Engineer: The target is a putative ester cyclase from Actinomycetota.

Target sequence: MLADPAAQAYTQEELRNLEVVRALRRATVEGRKAYMSPGVRIHRRGMAHLAARSGASYTPEGLPDRADEIHAMIAKGDRVWAVWTIHATHDGHLFGQEPTGRPVEVLEVGIWRLADGKVVEAWFLADEYALAQTFGLLP

Starting nanobody sequence: QVQLVESGGGLVQVGGSLRLSCVVSGSVSNMLEVGWYRQAPGKRREMVADIWIDGDAEYAGSVKGRFTISRDNAKKTSYLQMNNVKPEDTGVYYCRLLSGPVYWGQGTQVTVSS

Analyst: All the structures and outcomes here are computed predictions, untested by experiment.

Engineer: What happens with V to I at position 28, in CDR1, and G to A at position 100, in CDR3?

Analyst: The mutant is predicted to weaken binding. Binder I28 reaches target A6, where valine had no steady partner, and binder A100 adds packing against target P5 while keeping its backbone hydrogen bond to M73. However, binder L98 loses target A72. The starting design remains the parent sequence.

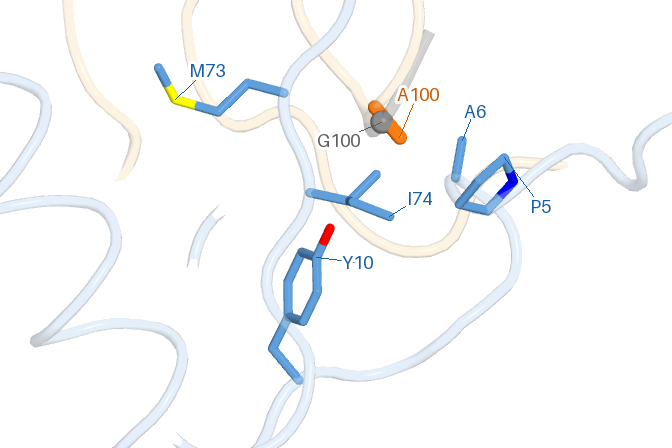
G to A at position 100 near target P5, A6 and M73, with the old side chain gray, the new one orange and target residues blue. Dashes in these pictures mark polar contacts in a single prediction; only those that persist from model to model count as bonds in the text.

Engineer: And S to N at position 27 with S to G at position 29, both in CDR1?

Analyst: Predicted binding is essentially unchanged, so the parent sequence stays. Position 27 remains peripheral. Binder position 29 gives up its packing and hydrogen bond with target Q8, while binder N30 gains a hydrogen bond to the backbone of target Y10, which may compensate.

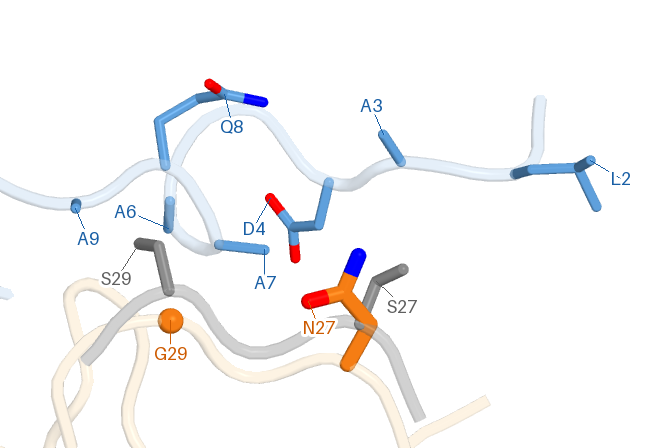
S to G at position 29 and S to N at position 27, beside target A3, A7 and Q8.

Engineer: What about D to Q at position 56, in CDR2, and L to S at position 98, in CDR3?

Analyst: That is computed to be strongly unfavorable, and no reliable pose emerges. In the parent sequence, D56 forms salt bridges with target R22 and R26, and L98 rests against target A72 and M73. Removing either the charge or the hydrophobic bulk could be responsible.

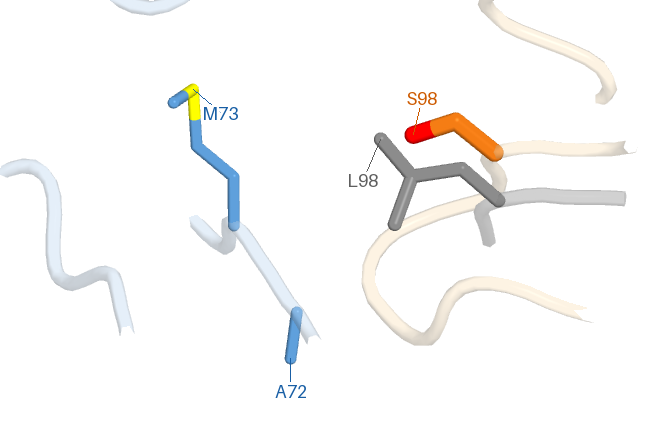
L to S at position 98, with target A72 and M73.

Engineer: How about D to M at position 56 and G to P at position 100?

Analyst: This pair is predicted to weaken binding greatly, leaving the binder's placement uncertain. Methionine cannot replace the aspartate's salt bridges. Proline restricts the backbone and lacks an amide hydrogen, so it may disrupt the backbone pairing with target M73.

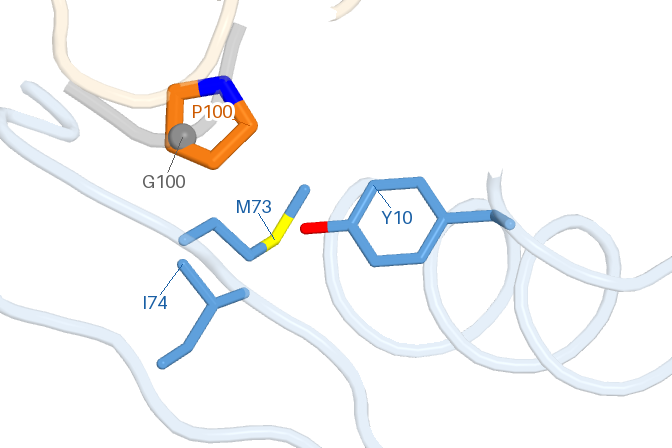
G to P at position 100, with target Y10, M73 and I74.

Engineer: Take S to R at position 27, N to F at position 30 and G to F at position 100.

Analyst: The combination is computed to be unfavorable. Binder R27 finds no steady partner, and F30 keeps target Y10 while adding I74. Binder F100 lies against target A72 and I74, but the backbone bond with target M73 passes to binder S99. That rearrangement may cost more than the added packing returns.

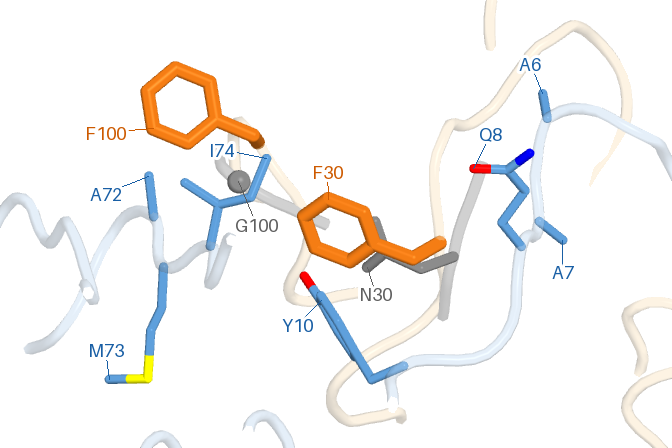
N to F at position 30 and G to F at position 100 near target Y10, A72 and I74, with the old binder laid onto the new pose.

Engineer: What do L to F at position 98 and V to F at position 102 do in CDR3?

Analyst: They are predicted to weaken binding sharply, with no dependable pose. Binder L98 and V102 normally sit along the target strand from H71 to M73, with V102 bonded to the H71 backbone. Aromatic rings may be too bulky for such close pairing.

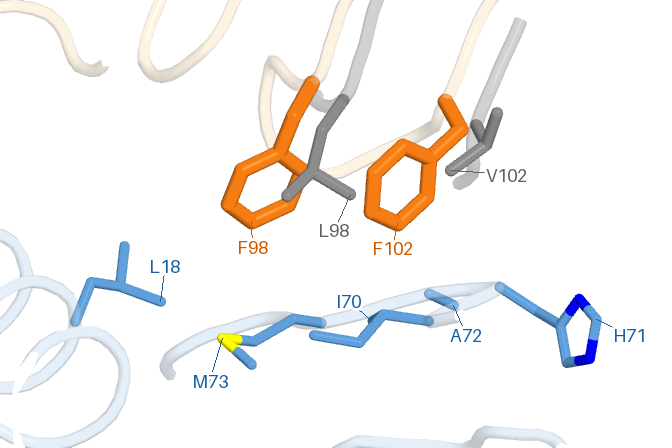
V to F at position 102 and L to F at position 98, with target L18 and I70 through M73.

Engineer: And S to I at position 27, N to L at position 30 and G to M at position 100?

Analyst: The computed effect is strongly unfavorable. In the parent sequence, S27 grazes target A3, N30 meets target Y10 and G100 pairs with target M73. The mutant has no trustworthy pose, so its contacts cannot explain the loss.

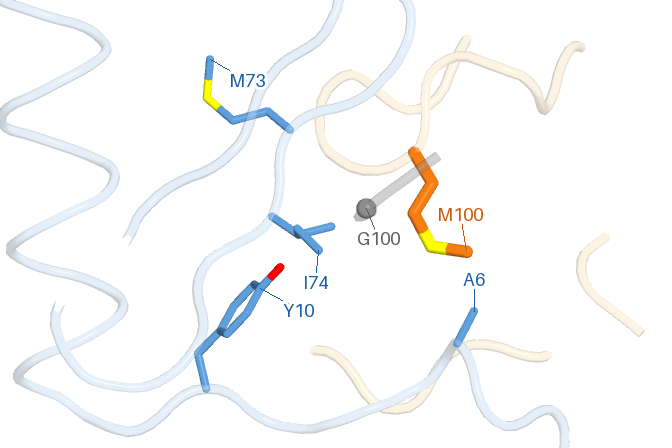
G to M at position 100 near target Y10, M73 and I74, with the mutant laid onto the earlier design's pose.

Engineer: What about G to A at position 100 with P to L at position 101?

Analyst: This mutant is predicted to strengthen binding and becomes the parent sequence. Binder A100 keeps its bond to target M73 and nestles against P5 and A6. Binder L101 meets target P5, whereas proline only brushed H71 and A72. Both new residues hydrogen bond through their backbones to target D4. Binder S27 and N30 also engage the target's N-terminal segment, although L98 loses target M73. Replacing proline may let the loop adjust, but neither mutation is tested alone.

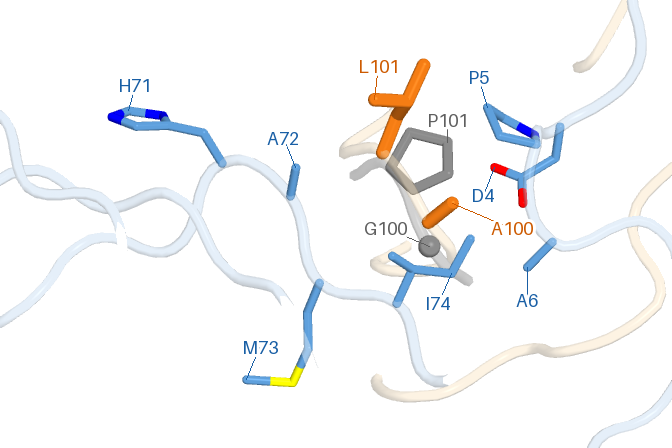
G to A at position 100 and P to L at position 101, with target D4, P5, A6 and M73.

Engineer: In CDR2, what follows from D to G at position 54, D to T at position 56 and E to D at position 58?

Analyst: They are computed to be favorable, and all are carried forward. Binder G54 removes a negative charge near target E19, plausibly easing repulsion. Position 56 surrenders its salt bridges, but binder D58 pairs with target R22 as well as R26, and binder D50 gains R22. Binder W52 adds target M73, while N30 loses its bond to target A6. The acids seem better placed overall.

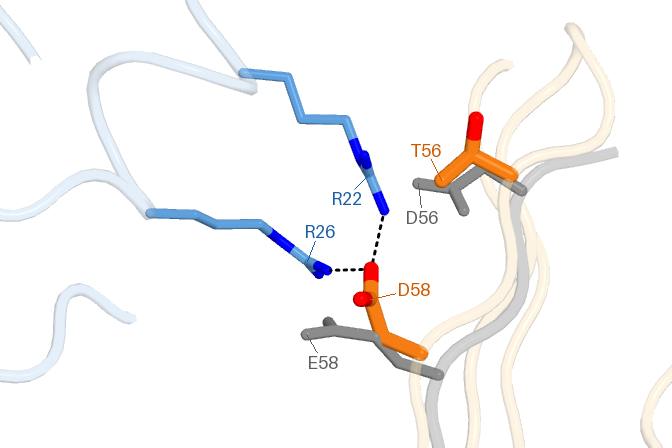
E to D at position 58 and D to T at position 56, with target R22 and R26.

Engineer: How about E to A at position 33, in CDR1, and L to K at position 98?

Analyst: Binding is predicted to weaken greatly, and the pose is unresolved. Alanine removes the salt bridges from binder E33 to target R22 and R26. Lysine puts a charge where binder L98 lay against hydrophobic target I70. Either could be costly.

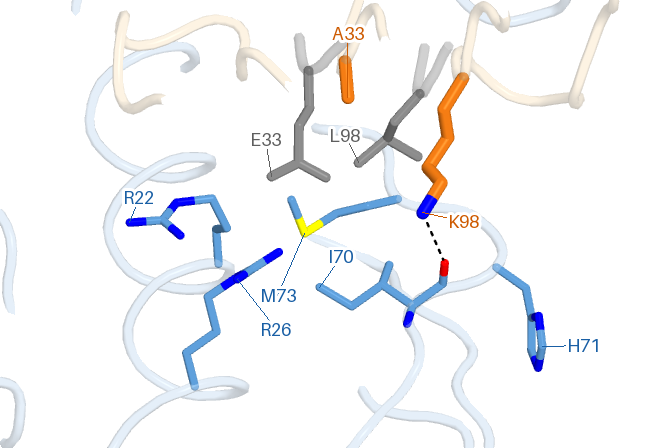
L to K at position 98 and E to A at position 33, with target R22, R26 and I70.

Engineer: And N to G at position 30 with T to S at position 56?

Analyst: That is computed to be unfavorable. Binder N30 hydrogen bonded to the backbones of target Q8 and Y10, whereas glycine merely skims P5 and A6. The pose shifts, and binder S29 and S99 lose contacts too. Position 56 only grazes target R22 either way, so position 30 is the likelier cause, though it is not isolated.

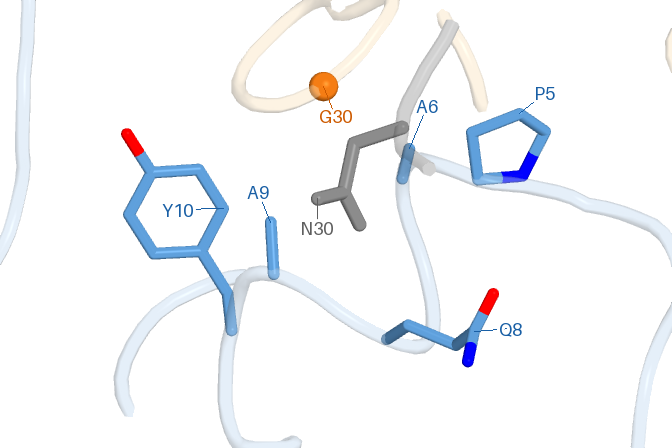
N to G at position 30, with target P5, A6 and Q8 through Y10.

Engineer: What of S to N at position 29 and Y to E at position 103, in CDR3?

Analyst: They are predicted to weaken binding. Binder position 29 loses its hydrogen bond to target A7 and its packing with Q8. Binder Y103 touched and hydrogen bonded to target D4, while glutamate has no stable contact and may be repelled by that acid. Binder N30, S99 and A100 also shed contacts.

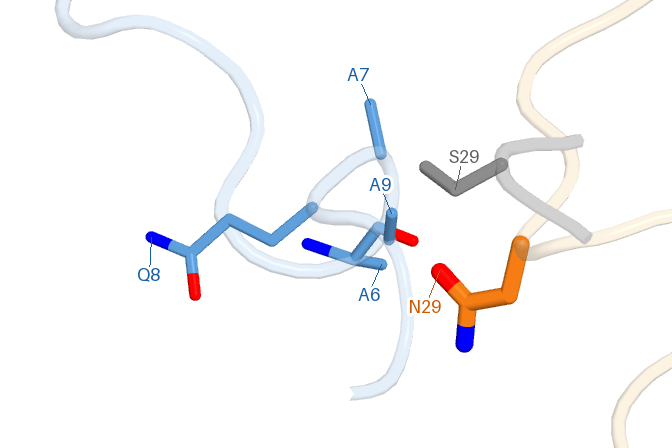
S to N at position 29, with target A6 through A9.

Engineer: Consider W to R at position 52, in CDR2, and R to F at position 96, in CDR3.

Analyst: The pair is computed to be highly unfavorable, with no credible placement. Binder W52 covered target L18, E19, R22 and M73, and arginine would trade that broad ring for a positive charge beside R22. Phenylalanine's side chain cannot reproduce the hydrogen bond from binder R96 to the target I70 backbone.

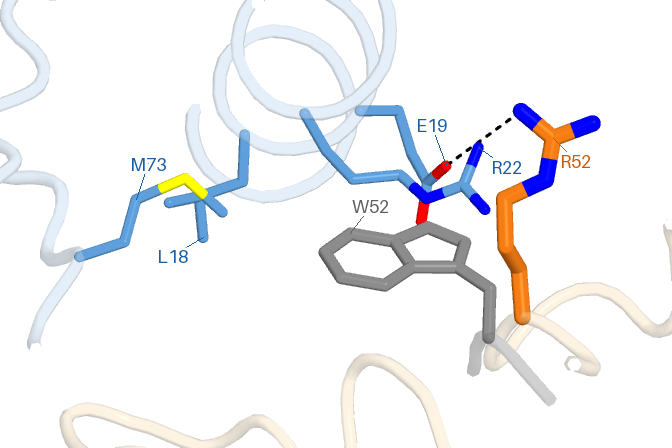
W to R at position 52, with target L18, E19, R22 and M73.

Engineer: What about D to G at position 58 and V to L at position 102?

Analyst: This mutant is predicted to weaken binding. Binder L102 preserves valine's packing and backbone bond with target H71, but G58 loses the salt bridges to target R22 and R26. That loss plausibly outweighs the contacts CDR1 gains with target A6 and A7.

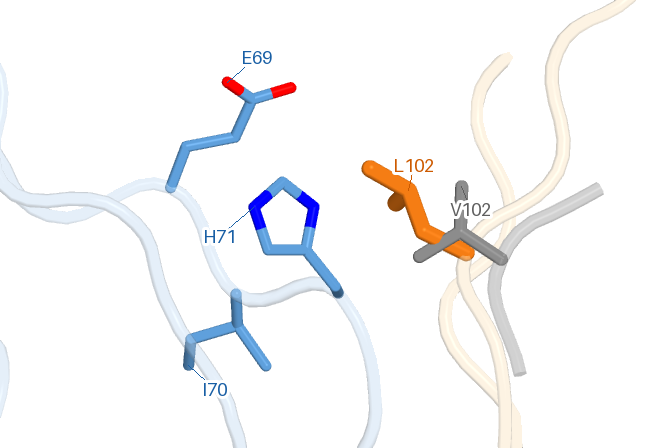
V to L at position 102, with target E69, I70 and H71.

Engineer: And N to V at position 30 with V to A at position 102?

Analyst: These are predicted to strengthen binding, and both enter the parent sequence. Binder V30 still leans on target Y10, without asparagine's hydrogen bonds, and A102 retains the packing and backbone bond with target H71. Binder S29, W52 and S99 lose contacts, so the contacts do not explain the gain.

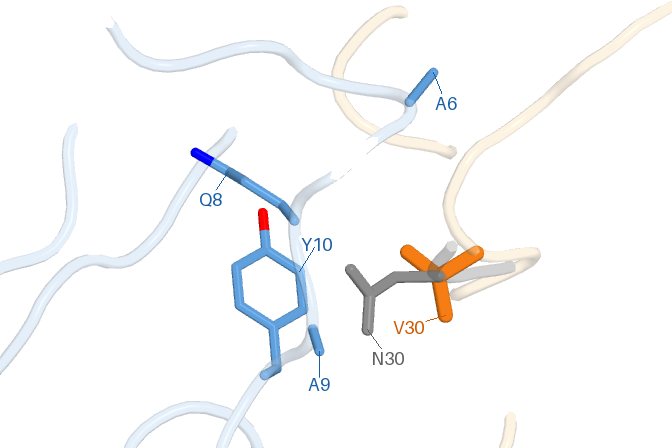
N to V at position 30, with target A6, Q8, A9 and Y10.

Engineer: How do S to R at position 29 and L to F at position 32 fare in CDR1?

Analyst: They are computed to be strongly unfavorable. Binder R29 makes only glancing contact, as serine did. Binder L32 touched target Y10 and L18, but F32 keeps only L18, suggesting that the rigid ring fits this spot poorly. Arginine could also contribute.

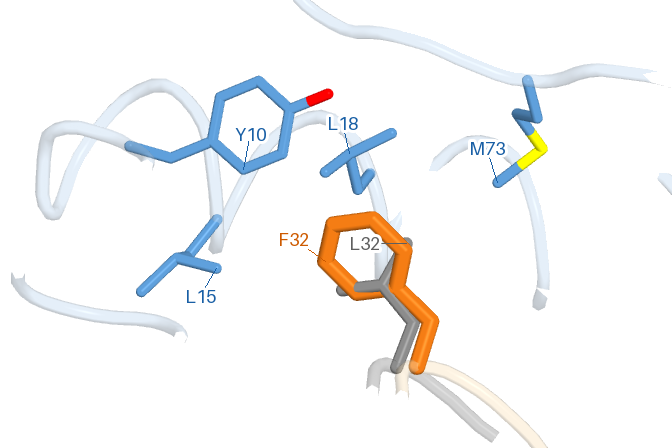
L to F at position 32, with target Y10, L15, L18 and M73.

Engineer: What about S to W at position 29 and D to Q at position 50, in CDR2?

Analyst: Predicted binding weakens greatly, and no reliable pose remains. Glutamine removes the charge that paired binder D50 with target R22 and R26. Tryptophan might also crowd the target loop where serine only brushed Q8.

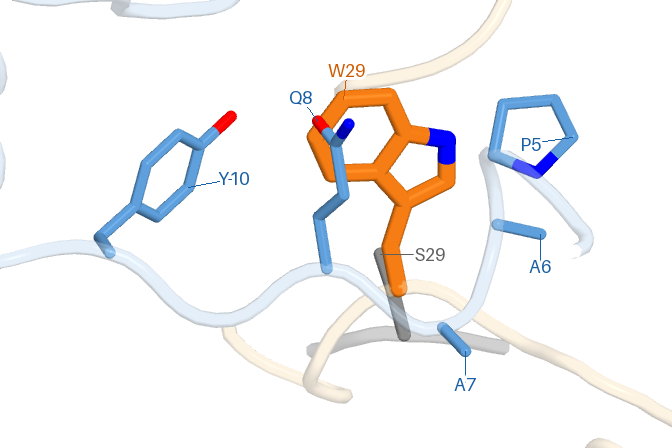
S to W at position 29, with target P5 through Q8 and Y10.

Engineer: And S to V at position 29, D to Q at position 58 and A to M at position 100?

Analyst: The computed effect is about neutral, so these are not kept. Binder V29 gains packing with target A9, and M100 adds target Y10 and I74 while still bonding to M73. Binder Q58 replaces the salt bridges with a hydrogen bond to target R26. Added packing may offset the lost charge.

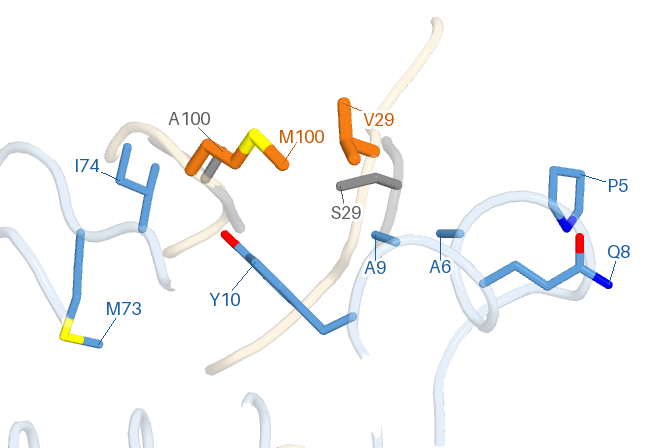
A to M at position 100 and S to V at position 29, with target A9, Y10, M73 and I74.

Engineer: Which design comes out best overall?

Analyst: The current parent sequence, which is predicted to bind far more strongly than the start. Its new residues are V30, G54, T56, D58, A100, L101 and A102.

Final sequence: QVQLVESGGGLVQVGGSLRLSCVVSGSVSVMLEVGWYRQAPGKRREMVADIWIGGTADYAGSVKGRFTISRDNAKKTSYLQMNNVKPEDTGVYYCRLLSALAYWGQGTQVTVSS

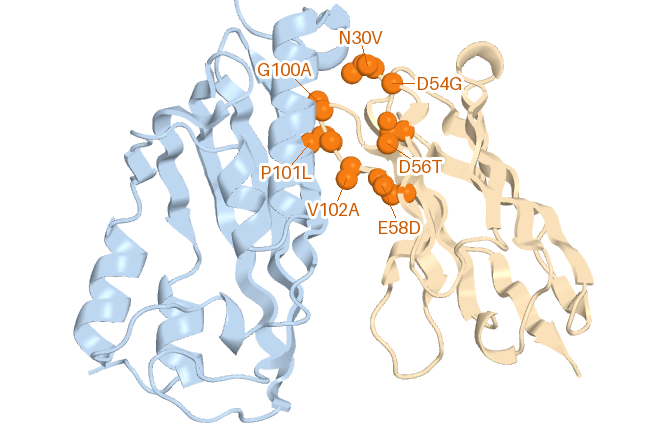
The final complex, with the target pale blue, the binder pale orange and side chains that differ from the start as orange spheres.

Engineer: What does this target want from a binder?

Analyst: The predictions favor acids at binder positions 33, 50 and 58, surrounding R22 and R26 on the target helix, and no acid at position 54, near target E19. They also favor hydrophobic cover nearby: binder W52 over target L18, E19 and R22, binder L32 against target Y10 and L18, and binder V30 on target Y10.

Along the target strand, the favored design pairs the backbones of binder A100 and A102 with target M73 and H71. Small side chains suffice there, although methionine at 100 is tolerated in one combination. Binder L98 and L101 pack against target I70 and A72, and binder R96 hydrogen bonds to the I70 backbone. From the framework, R44 forms a salt bridge with target D65, and W104 meets target E69.

The predictions disfavor mutants that strip the acidic cluster without compensation, make binder position 98 polar, replace W52 and R96, or put proline at 100 or phenylalanine at 32, 98 and 102. Because the mutations come in groups, each of these preferences is an inference.